User: The target is curli assembly protein CsgC from Pseudomonas matsuisoli: MWLFGAPVMAAEAPRLSVQRLDDGAAEVQVCFARDRSERRYELLVTHRDLNGNRSQSRQRGTVAADGEGCPVQTRIGLKLGATLDVRLRWWQGAEEQPAIEQRLEGQQST

The starting nanobody, numbered sequentially along its chain, is: QVKLQESGGGLVQPGESLTLSCAVSVRGFTIDIMGWYRQAPGKQREMVASIANGGRIIYLDSVKGRFTVSRDNTKNTVKLQMNSLKPEDTAIYYCNAVRLLRDFEIEYWGQGTQVTVSS

This is the structural model for those sequences.
Amino acid sequence: MWLFGAPVMAAEAPRLSVQRLDDGAAEVQVCFARDRSERRYELLVTHRDLNGNRSQSRQRGTVAADGEGCPVQTRIGLKLGATLDVRLRWWQGAEEQPAIEQRLEGQQST
Amino acid sequence: QVKLQESGGGLVQPGESLTLSCAVSVRGFTIDIMGWYRQAPGKQREMVASIANGGRIIYLDSVKGRFTVSRDNTKNTVKLQMNSLKPEDTAIYYCNAVRLLRDFEIEYWGQGTQVTVSS
Repeated sequence: MWLFGAPVMAAEAPRLSVQRLDDGAAEVQVCFARDRSERRYELLVTHRDLNGNRSQSRQRGTVAADGEGCPVQTRIGLKLGATLDVRLRWWQGAEEQPAIEQRLEGQQST
Repeated sequence: QVKLQESGGGLVQPGESLTLSCAVSVRGFTIDIMGWYRQAPGKQREMVASIANGGRIIYLDSVKGRFTVSRDNTKNTVKLQMNSLKPEDTAIYYCNAVRLLRDFEIEYWGQGTQVTVSS
């Protein structure tokens, strides 16, 4: 008889979306499905522009047990010749899960 | 989107001064902590100075009394006055801004500005 909590089952991986928008920007979104376990995350976003200027942001947060939602929804300029590198680290409880990475380049001329 | 623009780096002789400045472009919210980090070749990045919105300041021990951090919350600008510079202060200096929220925090970093103190 299980009188204690059930064995921890693997949580569904969060959805990382990095999409070019029509106006020369990109949208970065991170969404978590509901799960019994607490999840933690670290989102590293590195932007490099055409002139070689680099900027970086790191967002760290927690999705509560039995929680769900999109703790990241942000818009970043992405002009021609720029790049956006996005790396999502996440944990189910104490256990680090495989990272999720995406890269997006500013729209190139045809 | 938040952008940090450092300025004021350069080459100086020991004992000279430099002022670093960083403009933080942000709308609709306040930056909770601003500060400066540095990284010398082959070393880990280290905090040099931080200043909270409420005015609390922390310095790396080796720069206390020589460096002064200040911020202008109206312009979202943080400055580092560096006096009595020594060769060991040679590093890339990065502007840093932190937004603290109930369920998460966000750190923003600039590209860095080189400070070289000739030996």

Reply: All structures and effects on binding here are computed, not measured.

User: Explain whether the L101G/D103G/F104Y variant gains or loses affinity compared with the starting binder.

Reply: It gains predicted affinity and becomes the template for further replacements. All three sit in CDR3. Position 101 has no steady target contact either way, and Gly103 keeps Asp103's backbone hydrogen bond to target Thr62, which needs no side chain. Phe104 rests against target Gln59, while Tyr104 lightly brushes target Tyr41, Gln59, Arg60 and Gly61. This variant alone cannot show which replacement helps.

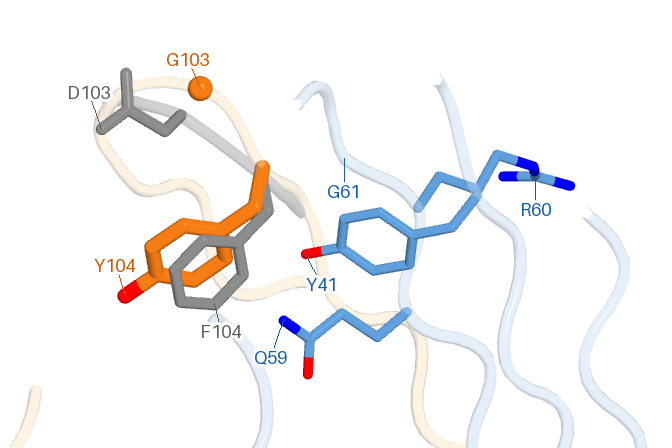
F104Y and D103G near target Tyr41 and Gln59, with old side chains gray, new ones orange and target residues blue. Throughout, dashed lines are the polar contacts of just the one model drawn; the text counts only contacts that most of the models share.

User: Would the binder bind better or worse after Y108G?

Reply: Better, by prediction, so this becomes the template. In CDR3, Tyr108 lies against target Ser57, whereas glycine only grazes that residue and Gln56. The binder's framework Gln1 leaves target Ile76 and Gly77 to settle against Val45 and Ser57, hydrogen bonding to the serine. Removing the ring plausibly makes room for Gln1, outweighing a lost salt bridge from binder Glu107 to target Arg60.

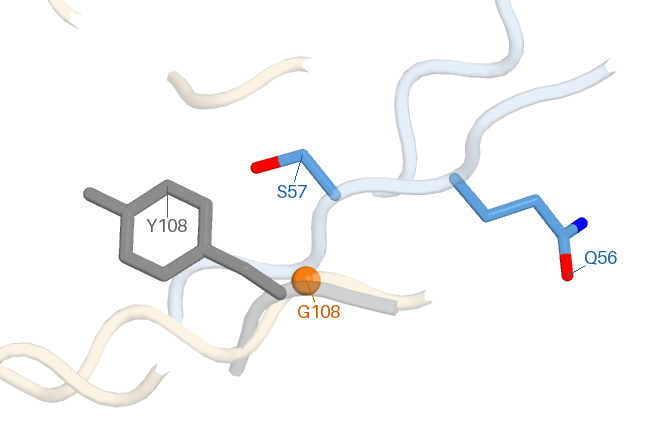
Y108G beside target Gln56 and Ser57.

User: Does M34L/Y104H/G108Y sacrifice binding strength?

Reply: Yes, predicted strength falls sharply, and the template stays. Position 34 in CDR1 makes no steady target contact, and His104 still meets target Gln59. With Tyr108 back, binder Glu107 regains target Arg60, but binder Gln1 loses target Val45 and Ser57. The replacements' effects cannot be separated here.

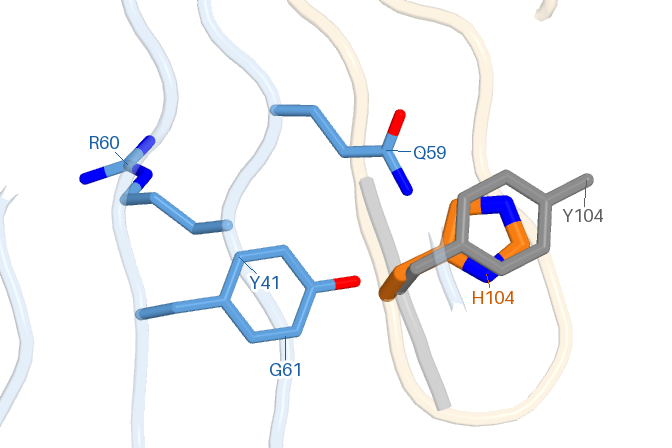
Y104H beside target Tyr41 and Gln59.

User: Is complex formation favoured or disfavoured by G103N/Y104Q/G108Y?

Reply: Strongly disfavoured in the model. Asn103 keeps the backbone bond to target Thr62, and Gln104 trades packing against target Gln59 for a hydrogen bond. The binder shifts, and Tyr108 again takes Gln1's place against target Ser57. Losing one ring and restoring the other may both cost something.

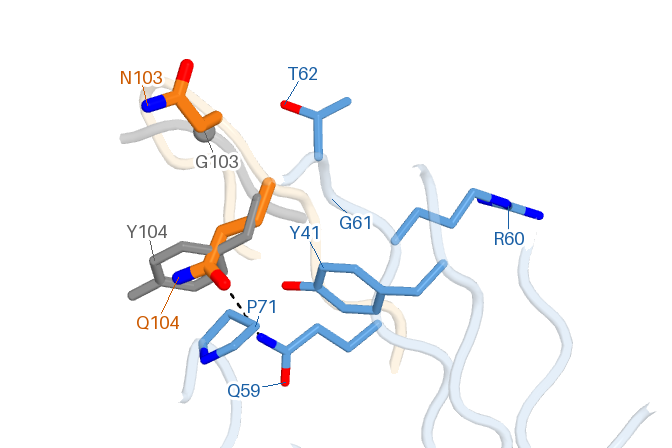
Y104Q and G103N near target Gln59, Thr62 and Pro71.

User: Does the Y104K variant gain or lose affinity against the template?

Reply: It loses a great deal of predicted affinity. Tyr104 lies against target Gln59, but with lysine no reliable complex emerges. A flexible, positive side chain may be a poor substitute for a ring beside this arginine-bearing target strand.

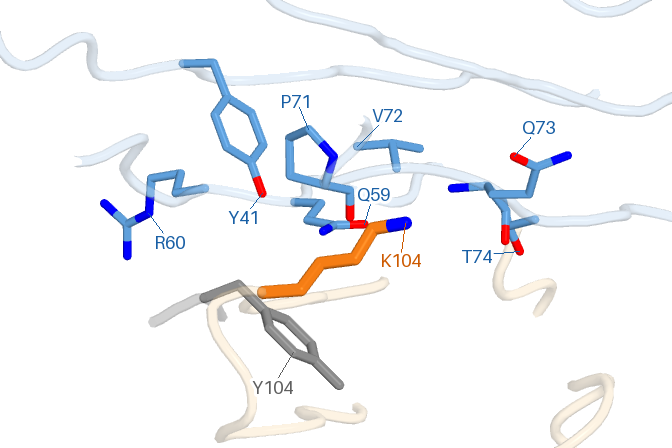
Y104K overlaid on the earlier pose, near target Tyr41, Gln59 and Arg60.

User: Would binding be better or worse after Y104A?

Reply: Much worse, according to the prediction. Alanine only skims target Tyr41, Gln59 and Arg60. Since it adds no charge, the loss suggests that the tyrosine's packing surface itself matters.

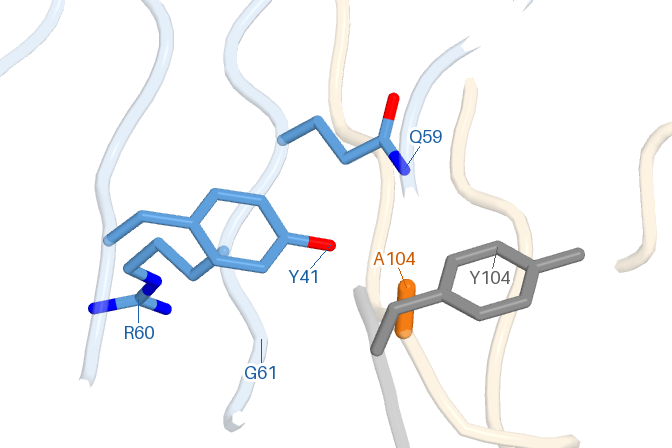
Y104A beside target Tyr41, Gln59 and Arg60.

User: Does Y104R/I106V/E107V sacrifice binding strength?

Reply: Yes, a large loss is expected. In the template's CDR3, Tyr104 and Ile106 press against target Gln59, while Glu107 holds target Arg58 through a backbone hydrogen bond and a salt bridge. The variant cannot be placed with confidence. Adding a positive charge and removing a negative one near target arginines is a possible cause, though no replacement is isolated.

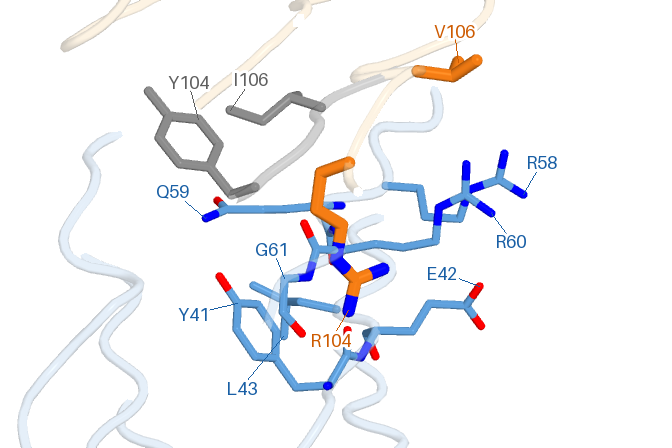
Y104R and I106V overlaid on the earlier pose, near target Arg58, Gln59 and Arg60.

User: Is complex formation favoured or disfavoured by R27M?

Reply: Favoured in the prediction, and this variant becomes the template. In CDR1, Arg27 lies against target Arg75, pairing like charges. Met27 keeps that contact and also reaches target Ala25 and Ile76. A neutral, hydrophobic chain probably suits these nonpolar neighbours while removing repulsion. The gain comes despite losing the backbone bond from binder Gly103 to target Thr62.

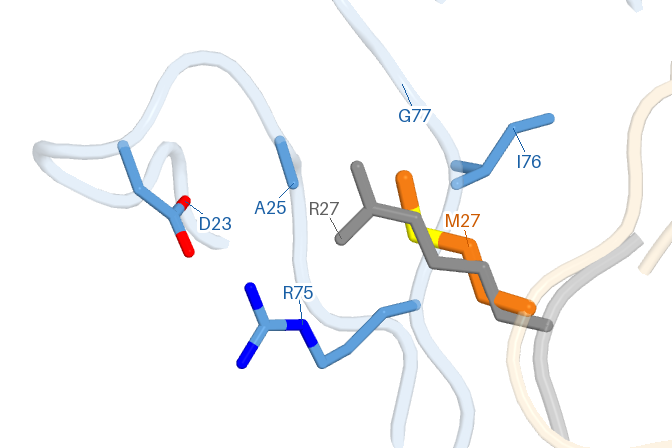
R27M beside target Ala25, Arg75 and Ile76.

User: Explain whether Y104N gains or loses affinity.

Reply: It loses modelled affinity, so the template stands. Asn104 hydrogen bonds to target Tyr41, Gln59 and the Pro71 backbone, and binder Gly103 regains target Thr62. These bonds apparently fail to replace the ring's packing against Gln59, perhaps because polar groups must shed water to form them.

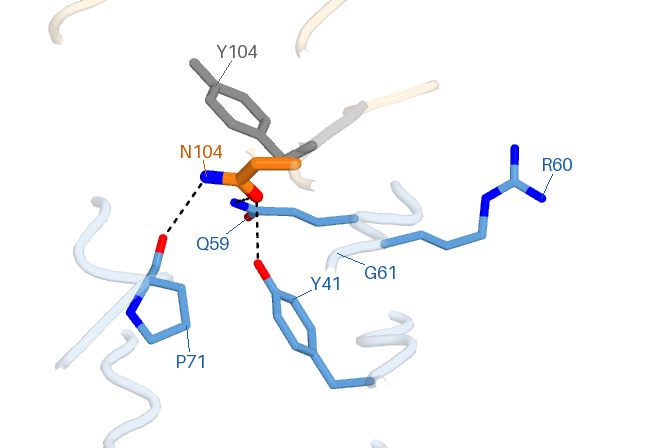
Y104N among target Tyr41, Gln59 and Pro71.

User: Would the binder bind better or worse after I106M?

Reply: Far worse, as computed. Methionine contacts target Gln59 as isoleucine does, but the binder shifts: its Gln1 loses packing against target Ser57, and its Val2 loses a backbone hydrogen bond to that serine. Isoleucine's stiffer, branched shape may help seat the binder.

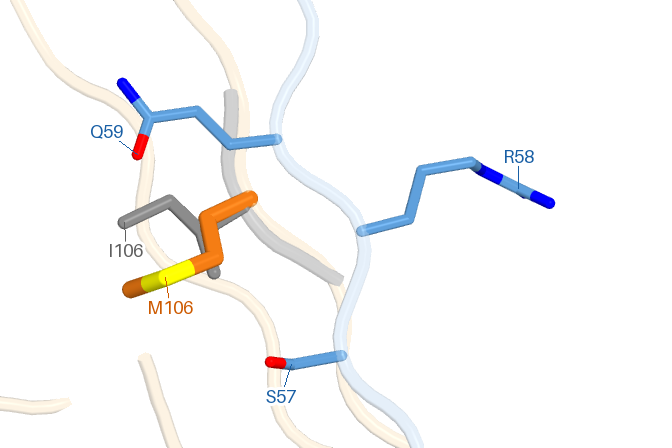
I106M beside target Ser57, Arg58 and Gln59.

User: Does M27R/Y104Q/G108Y sacrifice binding strength?

Reply: Yes, heavily, in the prediction. Arg27 gives up methionine's contacts with target Ala25, Arg75 and Ile76. Gln104 swaps packing for hydrogen bonds to target Gln59 and Pro71, and Tyr108 returns as binder Gln1 loses target Val45 and Ser57. The shifted pose also brings binder Arg45 near target Arg54, another possible penalty.

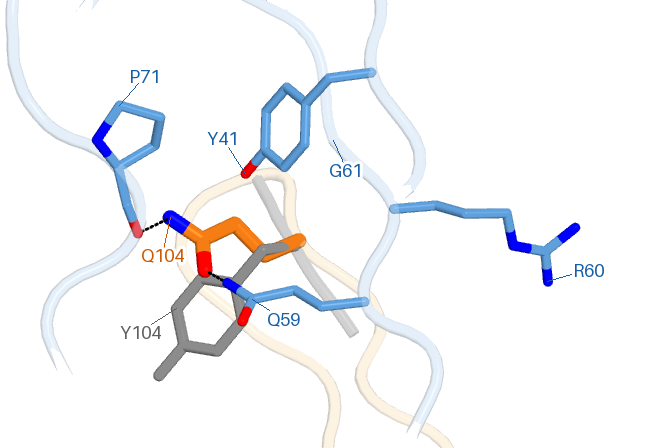
Y104Q near target Tyr41, Gln59 and Pro71.

User: Is complex formation favoured or disfavoured by E107Y?

Reply: Strongly disfavoured, with no dependable binding pose predicted. Tyrosine cannot reproduce Glu107's salt bridge to target Arg58, so lost charge pairing is a likely cause, although added bulk may contribute.

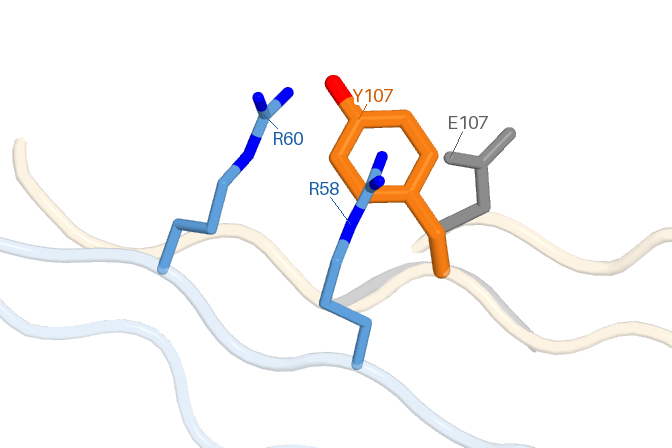
E107Y overlaid on the earlier pose, beside target Arg58 and Arg60.

User: Does Y104Q alone gain or lose affinity?

Reply: It loses predicted affinity by a wide margin. Gln104 hydrogen bonds to the backbone of target Pro71 instead of resting against Gln59, and binder Glu107 loses its salt bridge to target Arg58. This replacement is therefore damaging even without its earlier companions.

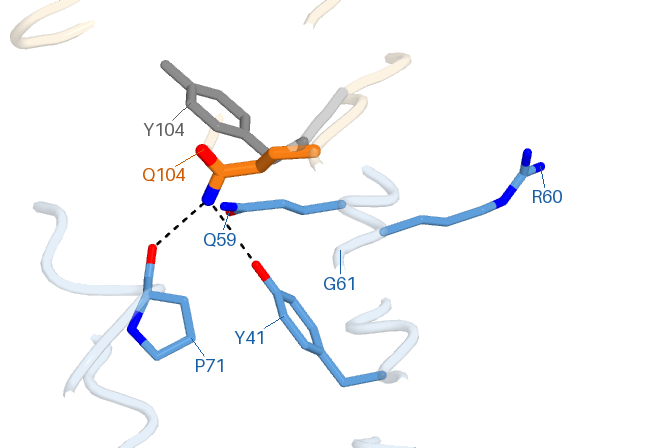
Y104Q beside target Gln59 and Pro71.

User: Would binding be better or worse after Y104T?

Reply: Much worse, the model suggests. Threonine still sits against target Gln59, so the contacts do not explain the drop. Its smaller surface is one possibility.

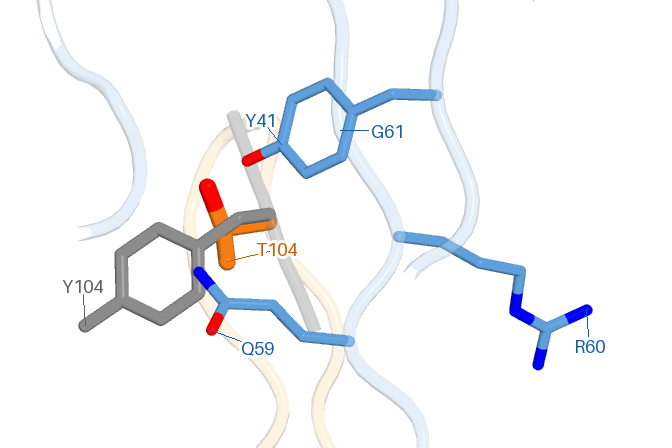
Y104T beside target Tyr41 and Gln59.

User: Does I106D sacrifice binding strength?

Reply: Yes, computed strength drops steeply, and no trustworthy pose remains. Aspartate puts a short, charged group where isoleucine offers target Gln59 a nonpolar surface. Nearby target arginines apparently do not make an acid welcome at every position.

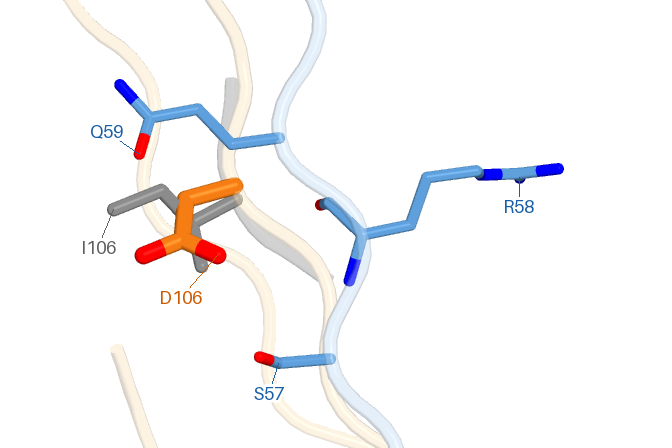
I106D overlaid on the earlier pose, near target Ser57, Arg58 and Gln59.

User: Is complex formation favoured or disfavoured by E107R?

Reply: Greatly disfavoured, by prediction. The salt bridge and backbone bond to target Arg58 disappear, and the binder adopts a different pose, with its Arg107 backbone paired to target Gln56. Repulsion from the target's arginines could drive that rearrangement.

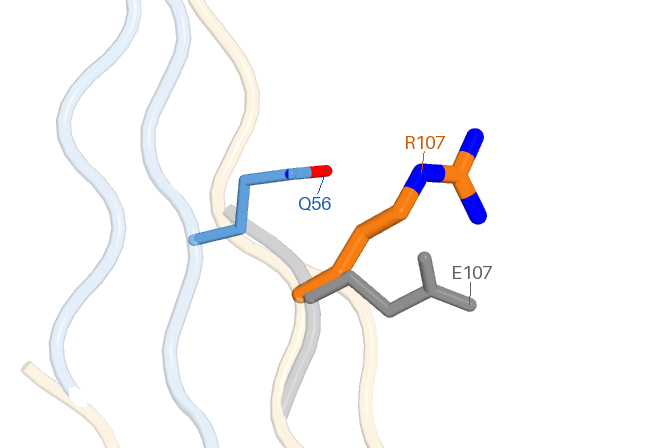
E107R beside target Gln56, with the old binder overlaid on the new pose.

User: Explain whether Y104K gains or loses affinity now that the template carries Met27.

Reply: It again loses a great deal of predicted affinity. The ring that meets target Gln59 is gone and no reliable complex emerges, so binder Met27 does not appear to compensate.

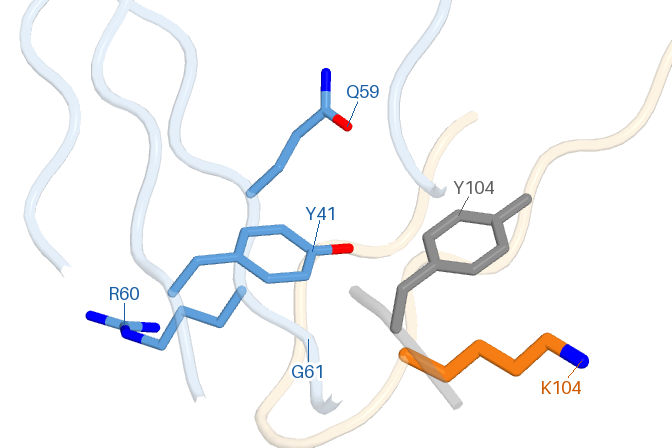
Y104K near target Tyr41, Gln59 and Arg60.

User: Would the binder bind better or worse after G108Y?

Reply: Worse, in the model. Tyr108 regains its place against target Ser57 and binder Glu107 its salt bridge to target Arg60, but binder Gln1 loses target Val45 and Ser57. This isolated reversal supports the idea that glycine leaves room for the binder's N-terminus.

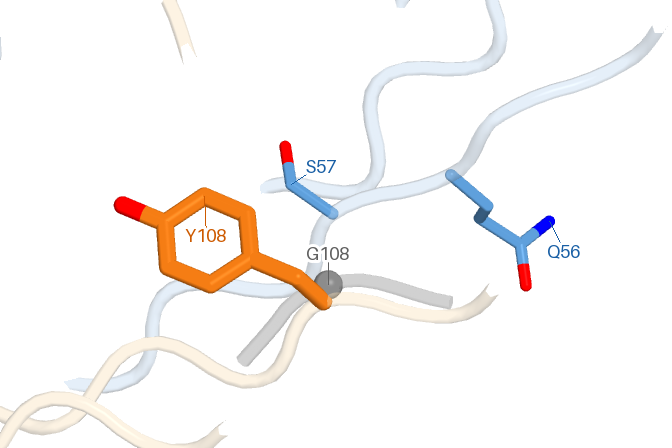
G108Y beside target Gln56 and Ser57.

User: Does Y104F sacrifice binding strength?

Reply: Yes, predicted strength falls, and the template keeps tyrosine. Both rings lie against target Gln59. They differ only by the hydroxyl, which therefore seems useful, though no contact reveals why.

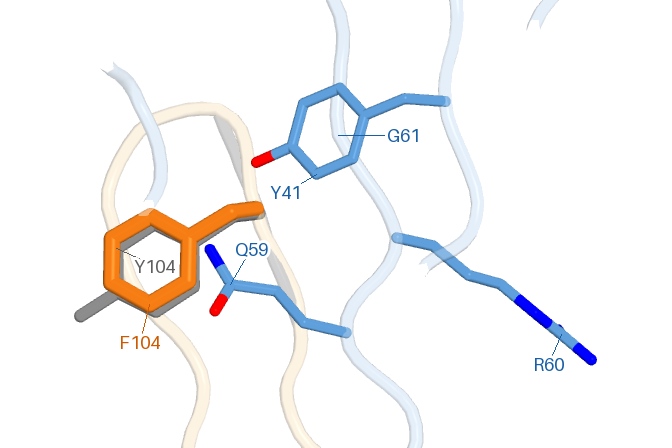
Y104F beside target Tyr41 and Gln59.

User: Which design is best overall?

Reply: The R27M/L101G/D103G/F104Y/Y108G variant, predicted to bind far better than the start and with a confidently modelled interface: QVKLQESGGGLVQPGESLTLSCAVSVMGFTIDIMGWYRQAPGKQREMVASIANGGRIIYLDSVKGRFTVSRDNTKNTVKLQMNSLKPEDTAIYYCNAVRLGRGYEIEGWGQGTQVTVSS

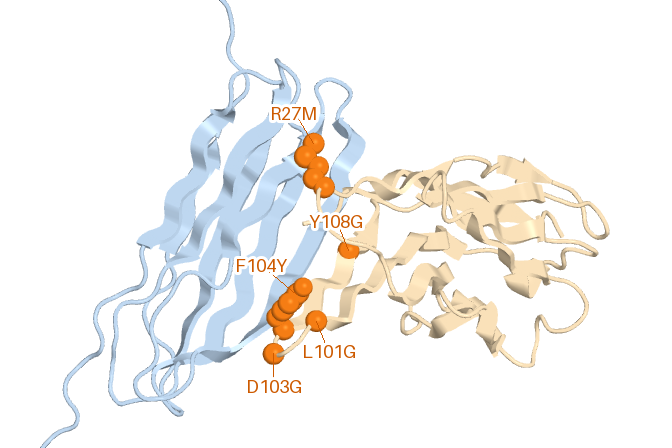
The whole final complex, with the target pale blue, the binder pale orange and side chains that differ from the start as orange spheres.

User: What does this target want from a binder?

Reply: The predictions favour backbone pairing along a target strand, with binder Glu105, Glu107, Trp109 and Gln111 bonding to target Arg60, Arg58, Gln56 and Arg54, respectively. The two glutamates also form salt bridges with their partners, while binder Tyr104 and Ile106 supply a ring and a branched hydrophobe against target Gln59.

They also favour neutral, hydrophobic Met27 against target Ala25, Arg75 and Ile76, and glycine at binder position 108, which seems to let the N-terminus reach target Val45 and Ser57. The binder's glycines at 101 and 103 carry forward without any isolated evidence of benefit.

In the binder, the predictions argue against positive charge at 27, 104 or 107, losing the acid at 107, methionine or aspartate at 106, and tyrosine at 108. At 104, every alternative tried falls short of tyrosine, even those that add hydrogen bonds.